Scientist: An arginine stands out at this site, on a target helix it shares with several small or nonpolar side chains. The target is a MEKHLA domain-containing protein, possibly just one domain of it, and the starting design is a 66-residue minibinder.

Target: MTPFPDPSNDFLCDHARLLRMSYRSLTGRDLLDPALDDREAARQLFEAPFAVLSHNADPDPILTYGNRRVLDLFELDWAQLTRMPSRLTAEAPDREERARLLAQVTAHGFIDDYSGVRVSSRGRRFRIERAVVWNLIDREGRHLGQAATFSRWRPLV

Starting binder: MSYKQKVEFFMKFMSKDDAKKLKSFLKSGPKTEKEVEEFLKELGFTDKKAIEILKEVILKYFKEQQ

The two are predicted to dock like this:
């Protein structure tokens, strides 16, 4: 059971480093100031005004991390988040969109400018815009899951 | 990532039967652009952008294996 990010666990800095390093490696951009040390970067990531979340690489992926913005948007506490199937947080794209997304992530390891509908734990729908989705890859090239980040969303009825 | 790694990633998101078909297709030697495109359509891909992107990955896989 992954604990809630706080000072006692360095805000899950090992996982935050995986998120930041994979993002930089694939996109050439940084989620946060690259001069930050790992613990401070993890703290800032958890408290960031933008959303960051990830899931594992299981056949039915489970969420592994969500910063405070994600907890608020998806109406989850940490215990709920770490048990949440990723498929329950989104409306499924159609077959052709799924094929395009798979092709892009296969070819590049990430998708830029993603848009889609997300669903909170209470059923509230919202559209995220200009999101980045990227693969989480360790030093050995093993696929550990995926992450997404976005700073724009719009409530739907 | 190498093109071999990209193809291995792609295999994780298809059925075991389709992954076996892809493995066999890749092992039987280099293919033309048209042969790759027709193979992707046989796997059930219909979206033109997806086919173009995946076709390029597979063609570059063959180049990398030379």
């Amino acid at each position: 059971m992954t604990p809630f990010p706080d000072p006692s666990n360095d805000f899950l800095c090992d996982h935050a480093r995986l998120l930041r390093m994979s993002y930089r490696s694939l996109t050439g951009r940084d989620l946060l100031d690259p001069a930050l040390d790992d613990r401070e970067a993890a703290r800032q990531l958890f408290e960031a005004p933008f959303a960051v979340l990830s899931h594992n690489a299981d056949p039915d992926p489970i969420l592994t991390y969500g910063n405070r913005r994600v907890l608020d948007l998806f109406e989850l506490d940490w215990a709920q988040l770490t048990r949440m199937p990723s498929r329950l947080t989104a409306e499924a794209p159609d077959r052709e969109e799924r094929a395009r997304l798979l092709a892009q992530v296969t070819a590049h390891g990430f998708i830029d400018d993603y848009s889609g509908v997300r669903v909170s734990s209470r059923g509230r729908r919202f559209r995220i815009e200009r999101a980045v989705v990227w693969n989480l890859i360790d030093r050995e090239g093993r696929h550990l899951g995926q992450a997404a980040t976005f700073s724009r969303w719009r409530p739907l009825v | 990532m190498s093109y071999k790694q990209k193809v291995e990633f792609f295999m994780k998101f298809m059925s075991k039967d389709d992954a076996k078909k892809l493995k066999s297709f890749l092992k039987s030697g280099p293919k033309t652009e048209k042969e790759v495109e027709e193979f992707l359509k046989e796997l059930g891909f219909t979206d033109k952008k997806a086919i173009e992107i995946l076709k390029e990955v597979i063609l570059k896989y063959f180049k990398e294996q030379q």

How do they meet?

Colleague: The structures and the changes in binding all come from computation, with no measurement to confirm them. Binder helices 1 and 4 lie against the target helix that includes Glu96 through His108. That arginine, Arg100, forms a salt bridge with Asp47 in a binder loop. Each variant is compared with the parent sequence, the best design up to that point.

Scientist: What do the binder mutations M1L, at the N-terminus, and F13H, in helix 1, do together?

Colleague: Predicted affinity increases, and this becomes the parent sequence. Leu1 only grazes the target's Ile137, as Met1 did, and His13 rests on the target's Leu102, as Phe13 did. These unchanged contacts don't explain the gain, and this variant alone cannot say which mutation matters.

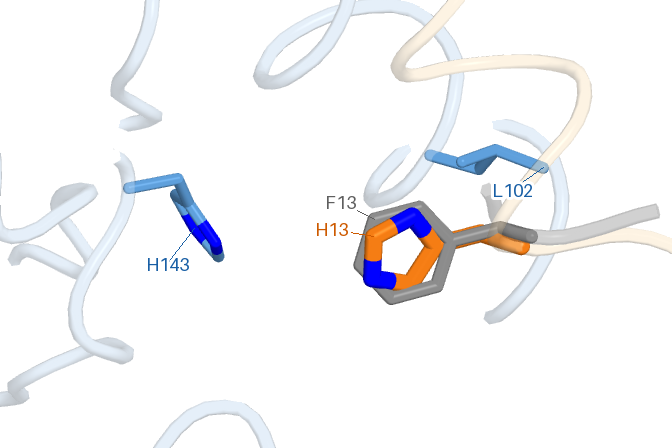
F13H near target Leu102 and His143, with the old side chain in gray, the new one in orange and target residues in blue. Only one of the repeated predictions is pictured each time, with dashes for its possible hydrogen bonds; some don't hold up in repeat predictions, and the text doesn't count them.

Scientist: And L1M, which puts the methionine back?

Colleague: It is predicted to bind more tightly still and is carried forward. The residue trades a faint touch on the target's Ile137 for one on Gly141, which explains little. But F13H is now the only difference from the start, so it earns the credit. Perhaps a smaller, more polar ring suits the edge of the interface.

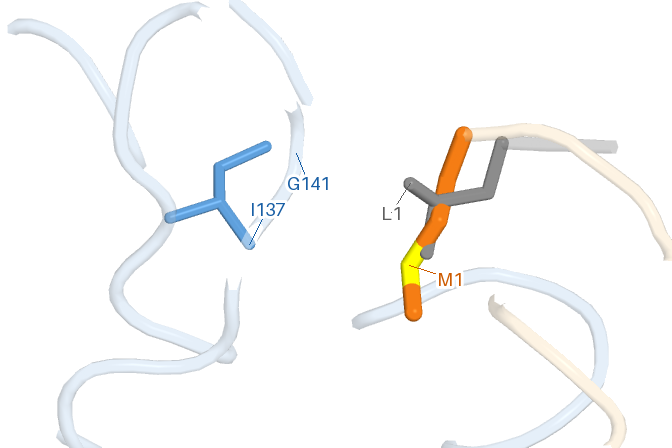
L1M near target Ile137 and Gly141.

Scientist: What about K6R with H13R, both in helix 1?

Colleague: The pair is strongly disfavored by the calculation. In the parent sequence, Lys6 packs against the target's Ala107 and hydrogen-bonds to its backbone, while His13 covers Leu102. With the arginines, the binder cannot be placed reliably. Their bulky charged ends may fit poorly, but either mutation could be responsible.

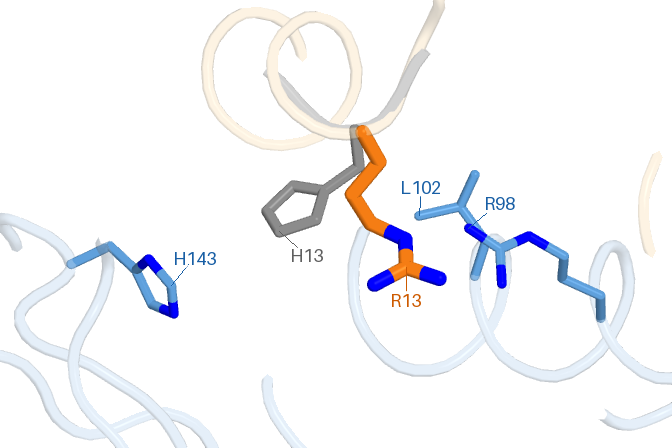
H13R, overlaid on the parent's pose, near target Arg98, Leu102 and His143.

Scientist: How does I53F in helix 4 fare?

Colleague: Predicted affinity decreases sharply. Ile53 sits against the target's Ala103, whereas the phenylalanine variant has no dependable binding arrangement. A rigid aromatic ring may be too large where the helices approach so closely.

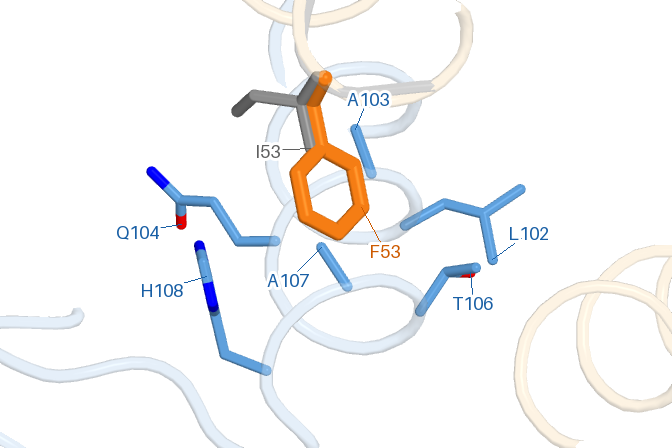
I53F, overlaid on the parent's pose, near target Ala103, Gln104 and Ala107.

Scientist: And I53L at the same position?

Colleague: That is favored by the calculation and becomes the parent sequence. Leu53 keeps the contact with the target's Ala103 and also reaches Gln104, Ala107 and His108. Leucine is the same size as isoleucine but branches farther from the backbone, which probably lets it lie better along the target helix.

Elsewhere, the binder's Asp47 is no longer close to the like-charged Glu96, which may help too. The binder also gives up some packing, of Lys6 on Ala107 and of Ala50 on Ala99.

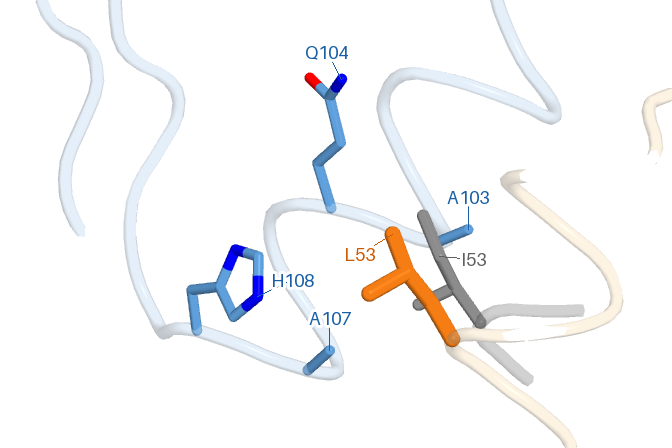
I53L near target Ala103, Gln104, Ala107 and His108.

Scientist: What happens with F9N in helix 1?

Colleague: It is predicted to bind much more weakly. Phe9 spans the target's Val105, Thr106, Asn135 and His143, but Asn9 holds no lasting contact. A short polar amide presumably cannot replace that broad ring.

The changes spread, too. The binder's Gln5 loses its hydrogen bond to the Glu140 backbone and its packing against Gly141, Lys12 loses its hydrogen bond to the backbone of the target's Ala57, and Asp47 is near Glu96 again.

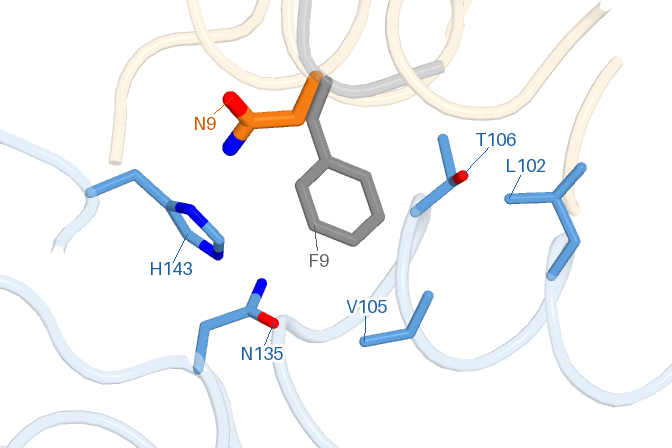
F9N near target Val105, Thr106, Asn135 and His143.

Scientist: What does V57D do in helix 4?

Colleague: Predicted affinity drops steeply. The binder's Val57 nestles against the target's Thr106 and Ala107, and with aspartate the complex becomes uncertain. The likely cost is lost nonpolar packing, along with a charge partly shielded from water.

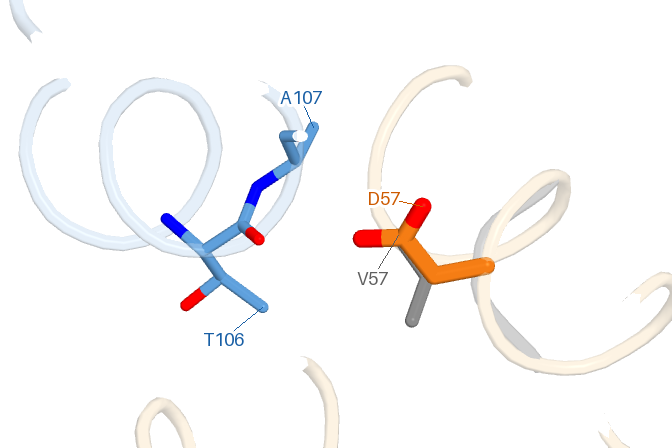
V57D, overlaid on the parent's pose, near target Thr106 and Ala107.

Scientist: How about K12L in helix 1?

Colleague: The calculation strongly disfavors it. Lys12 donates a hydrogen bond to the backbone of the target's Ala57, which a leucine side chain cannot do. Leu12 merely brushes the target's His143, and the binder's Leu53 loses contact with His108. This position appears to need a long reach and a polar tip.

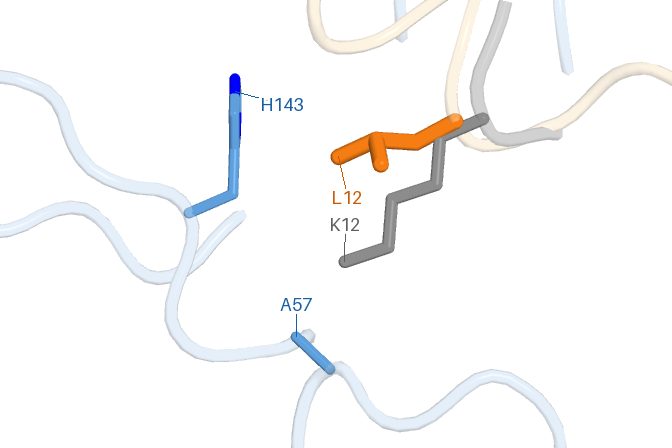
K12L near target Ala57 and His143.

Scientist: And L54R in helix 4?

Colleague: Much weaker binding is predicted. Leu54 lies against the target's Ala103 and Thr106, while the arginine variant finds no convincing placement. A long charged side chain probably suits neither the space nor the largely nonpolar surface.

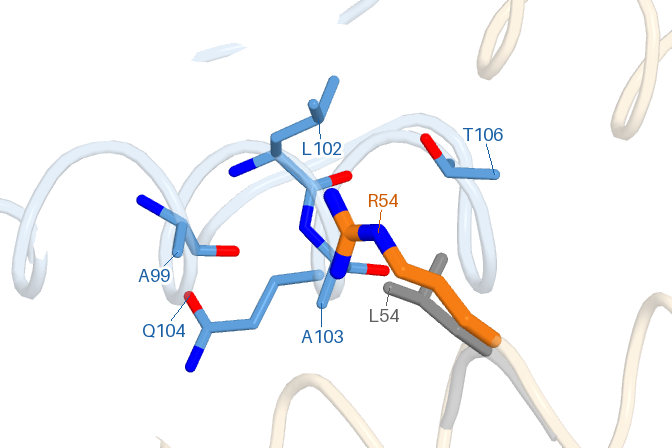
L54R, overlaid on the parent's pose, near target Ala103 and Thr106.

Scientist: What if F10I in helix 1 is combined with A50E in helix 4?

Colleague: Predicted affinity decreases greatly. In the parent sequence, Phe10 covers the target's Leu102 and Thr106, and Ala50 just skims Ala99, Arg100 and Ala103. The variant's arrangement is too uncertain to show new contacts. Isoleucine may cover too little, or glutamate may crowd a tight spot, and the pair doesn't separate those possibilities.

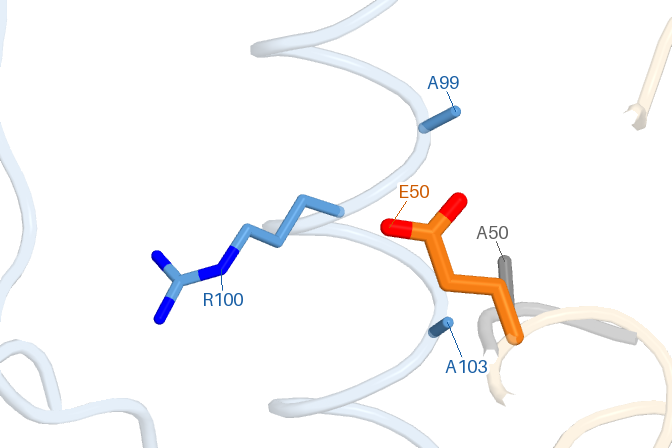
A50E near target Ala99, Arg100 and Ala103.

Scientist: What comes of M1E at the N-terminus?

Colleague: It is predicted to bind more weakly. Met1 lightly touches the target's Ile137 and Gly141, whereas Glu1 hydrogen-bonds to His143. An added hydrogen bond need not be a net gain, and this one may not repay the water the carboxylate gives up.

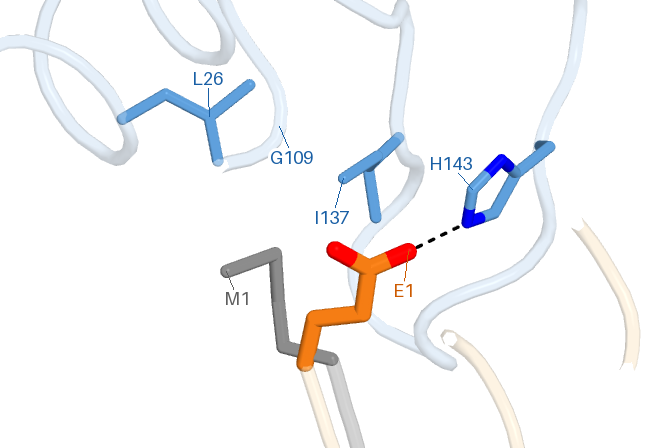
M1E near target Ile137 and His143.

Scientist: And F9L in helix 1 together with L53P in helix 4?

Colleague: That combination is heavily disfavored by the calculation. It replaces both the ring that spans the target's Val105, Thr106, Asn135 and His143 and the leucine that runs from Ala103 to His108, and no trustworthy complex emerges. Leu9 offers less surface and proline tends to disrupt helices, but their shares of the loss are unknown.

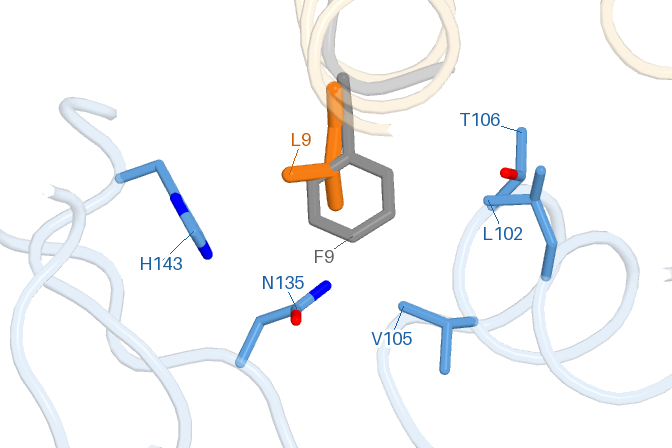
F9L near target Val105, Thr106, Asn135 and His143.

Scientist: How does V57A in helix 4 compare?

Colleague: Predicted affinity falls a long way, and the binder has no clear position on the target. Alanine adds no charge and suits helices, but it lacks the methyl branches that valine presents to the target's Thr106 and Ala107. Together with V57D, this suggests that the nonpolar bulk itself matters.

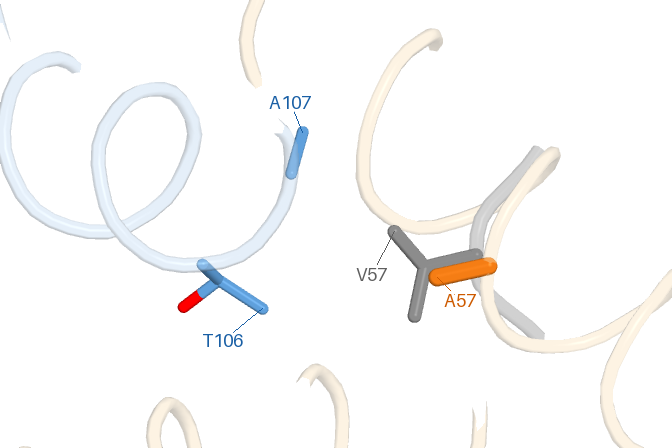
V57A, overlaid on the parent's pose, near target Thr106 and Ala107.

Scientist: What about M1T at the N-terminus with F10T in helix 1?

Colleague: This variant is predicted to bind far more weakly, and how it would sit is unresolved. Met1 has only glancing contacts with the target's Ile137 and Gly141, while Phe10 packs against Leu102 and Thr106. Losing the ring is the more plausible cause, though no variant changes Phe10 alone.

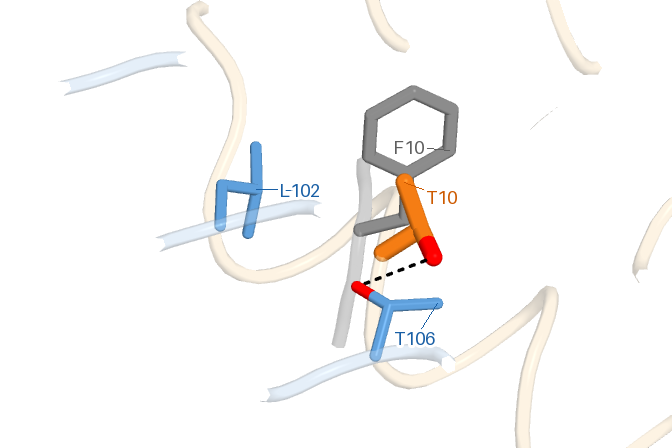
F10T near target Leu102 and Thr106.

Scientist: And M1K paired with D47Q in the loop?

Colleague: There is a large decrease in predicted affinity. Asp47 both packs against the target's Arg100 and pairs with its charge, and neutral glutamine cannot form that salt bridge. Lys1, meanwhile, puts a charge where methionine grazed Ile137. With no reliable structure for the variant, the loss can't be assigned to either.

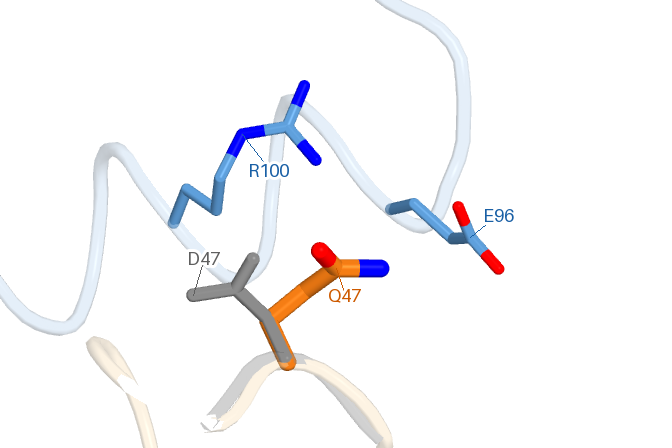
D47Q near target Glu96 and Arg100.

Scientist: What does L54F do in helix 4?

Colleague: It is strongly disfavored by the calculation. Leucine's fit against the target's Ala103 and Thr106 gives way to a poorly defined complex. Phenylalanine is nonpolar yet shares the fate of arginine here, so size and shape probably matter as well as polarity.

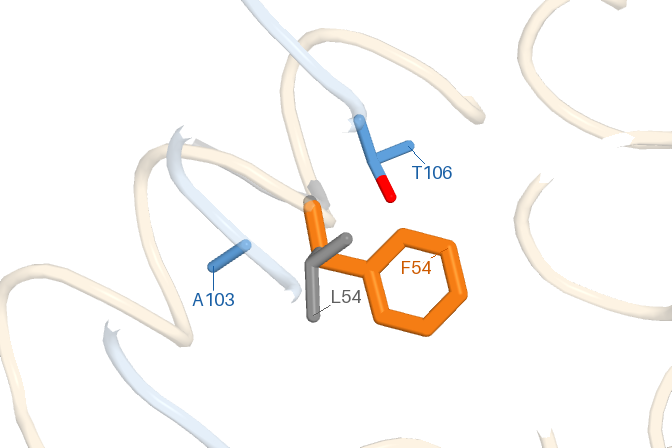
L54F, overlaid on the parent's pose, near target Ala103 and Thr106.

Scientist: And L53W in the same helix?

Colleague: The tryptophan variant is predicted to bind much more weakly. Leu53 follows the target's Ala103, Gln104, Ala107 and His108, but with the indole ring no credible arrangement appears. As with I53F, an aromatic side chain seems too bulky for this spot.

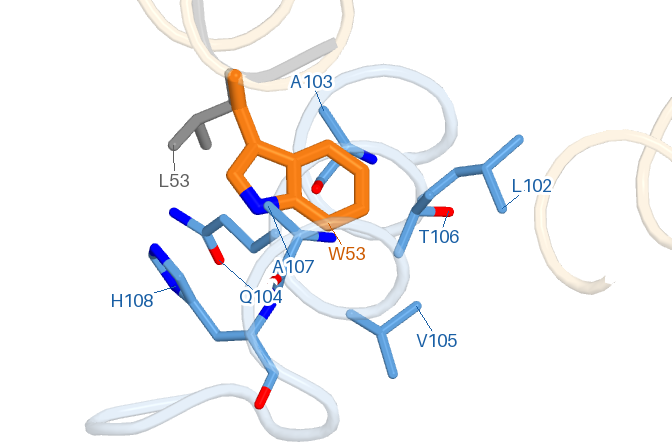
L53W, overlaid on the parent's pose, near target Ala103, Gln104, Ala107 and His108.

Scientist: Which design comes out best overall?

Colleague: The one carrying F13H and I53L. It is predicted to bind far more tightly than the starting design, and its interface is modelled with confidence.

Final binder: MSYKQKVEFFMKHMSKDDAKKLKSFLKSGPKTEKEVEEFLKELGFTDKKAIELLKEVILKYFKEQQ

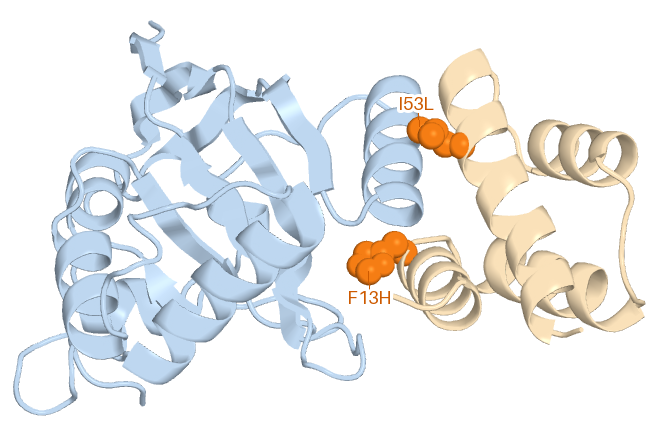
The whole final complex, with the target in pale blue, the binder in pale orange and the side chains changed by F13H and I53L as orange spheres.

Scientist: So what does this target want from a binder?

Colleague: The predictions favor closely fitted nonpolar packing along the target helix. Binder helix 4 does best with medium aliphatic side chains: Leu53 along Ala103 through His108, Leu54 against Ala103 and Thr106, and Val57 against Thr106 and Ala107. Helix 1 supplies rings, with Phe9 across Val105, Thr106, Asn135 and His143, and histidine preferred to phenylalanine at position 13, beside Leu102. Phe10 also covers Leu102 and Thr106, though it is only changed in paired mutations.

Around that core, the predictions favor keeping Lys12 for its hydrogen bond to the target's Ala57 backbone, and methionine at position 1. The best design also has backbone hydrogen bonds from Gln5 to Glu140 and from Lys6 to Ala107, plus the salt bridge from Asp47 to Arg100, although none is tested alone. What the predictions disfavor is an aromatic ring at binder position 53 or 54, a charge at 54 or 57, alanine at 57, a small polar residue at 9, and leucine in place of the hydrogen-bond donor at 12.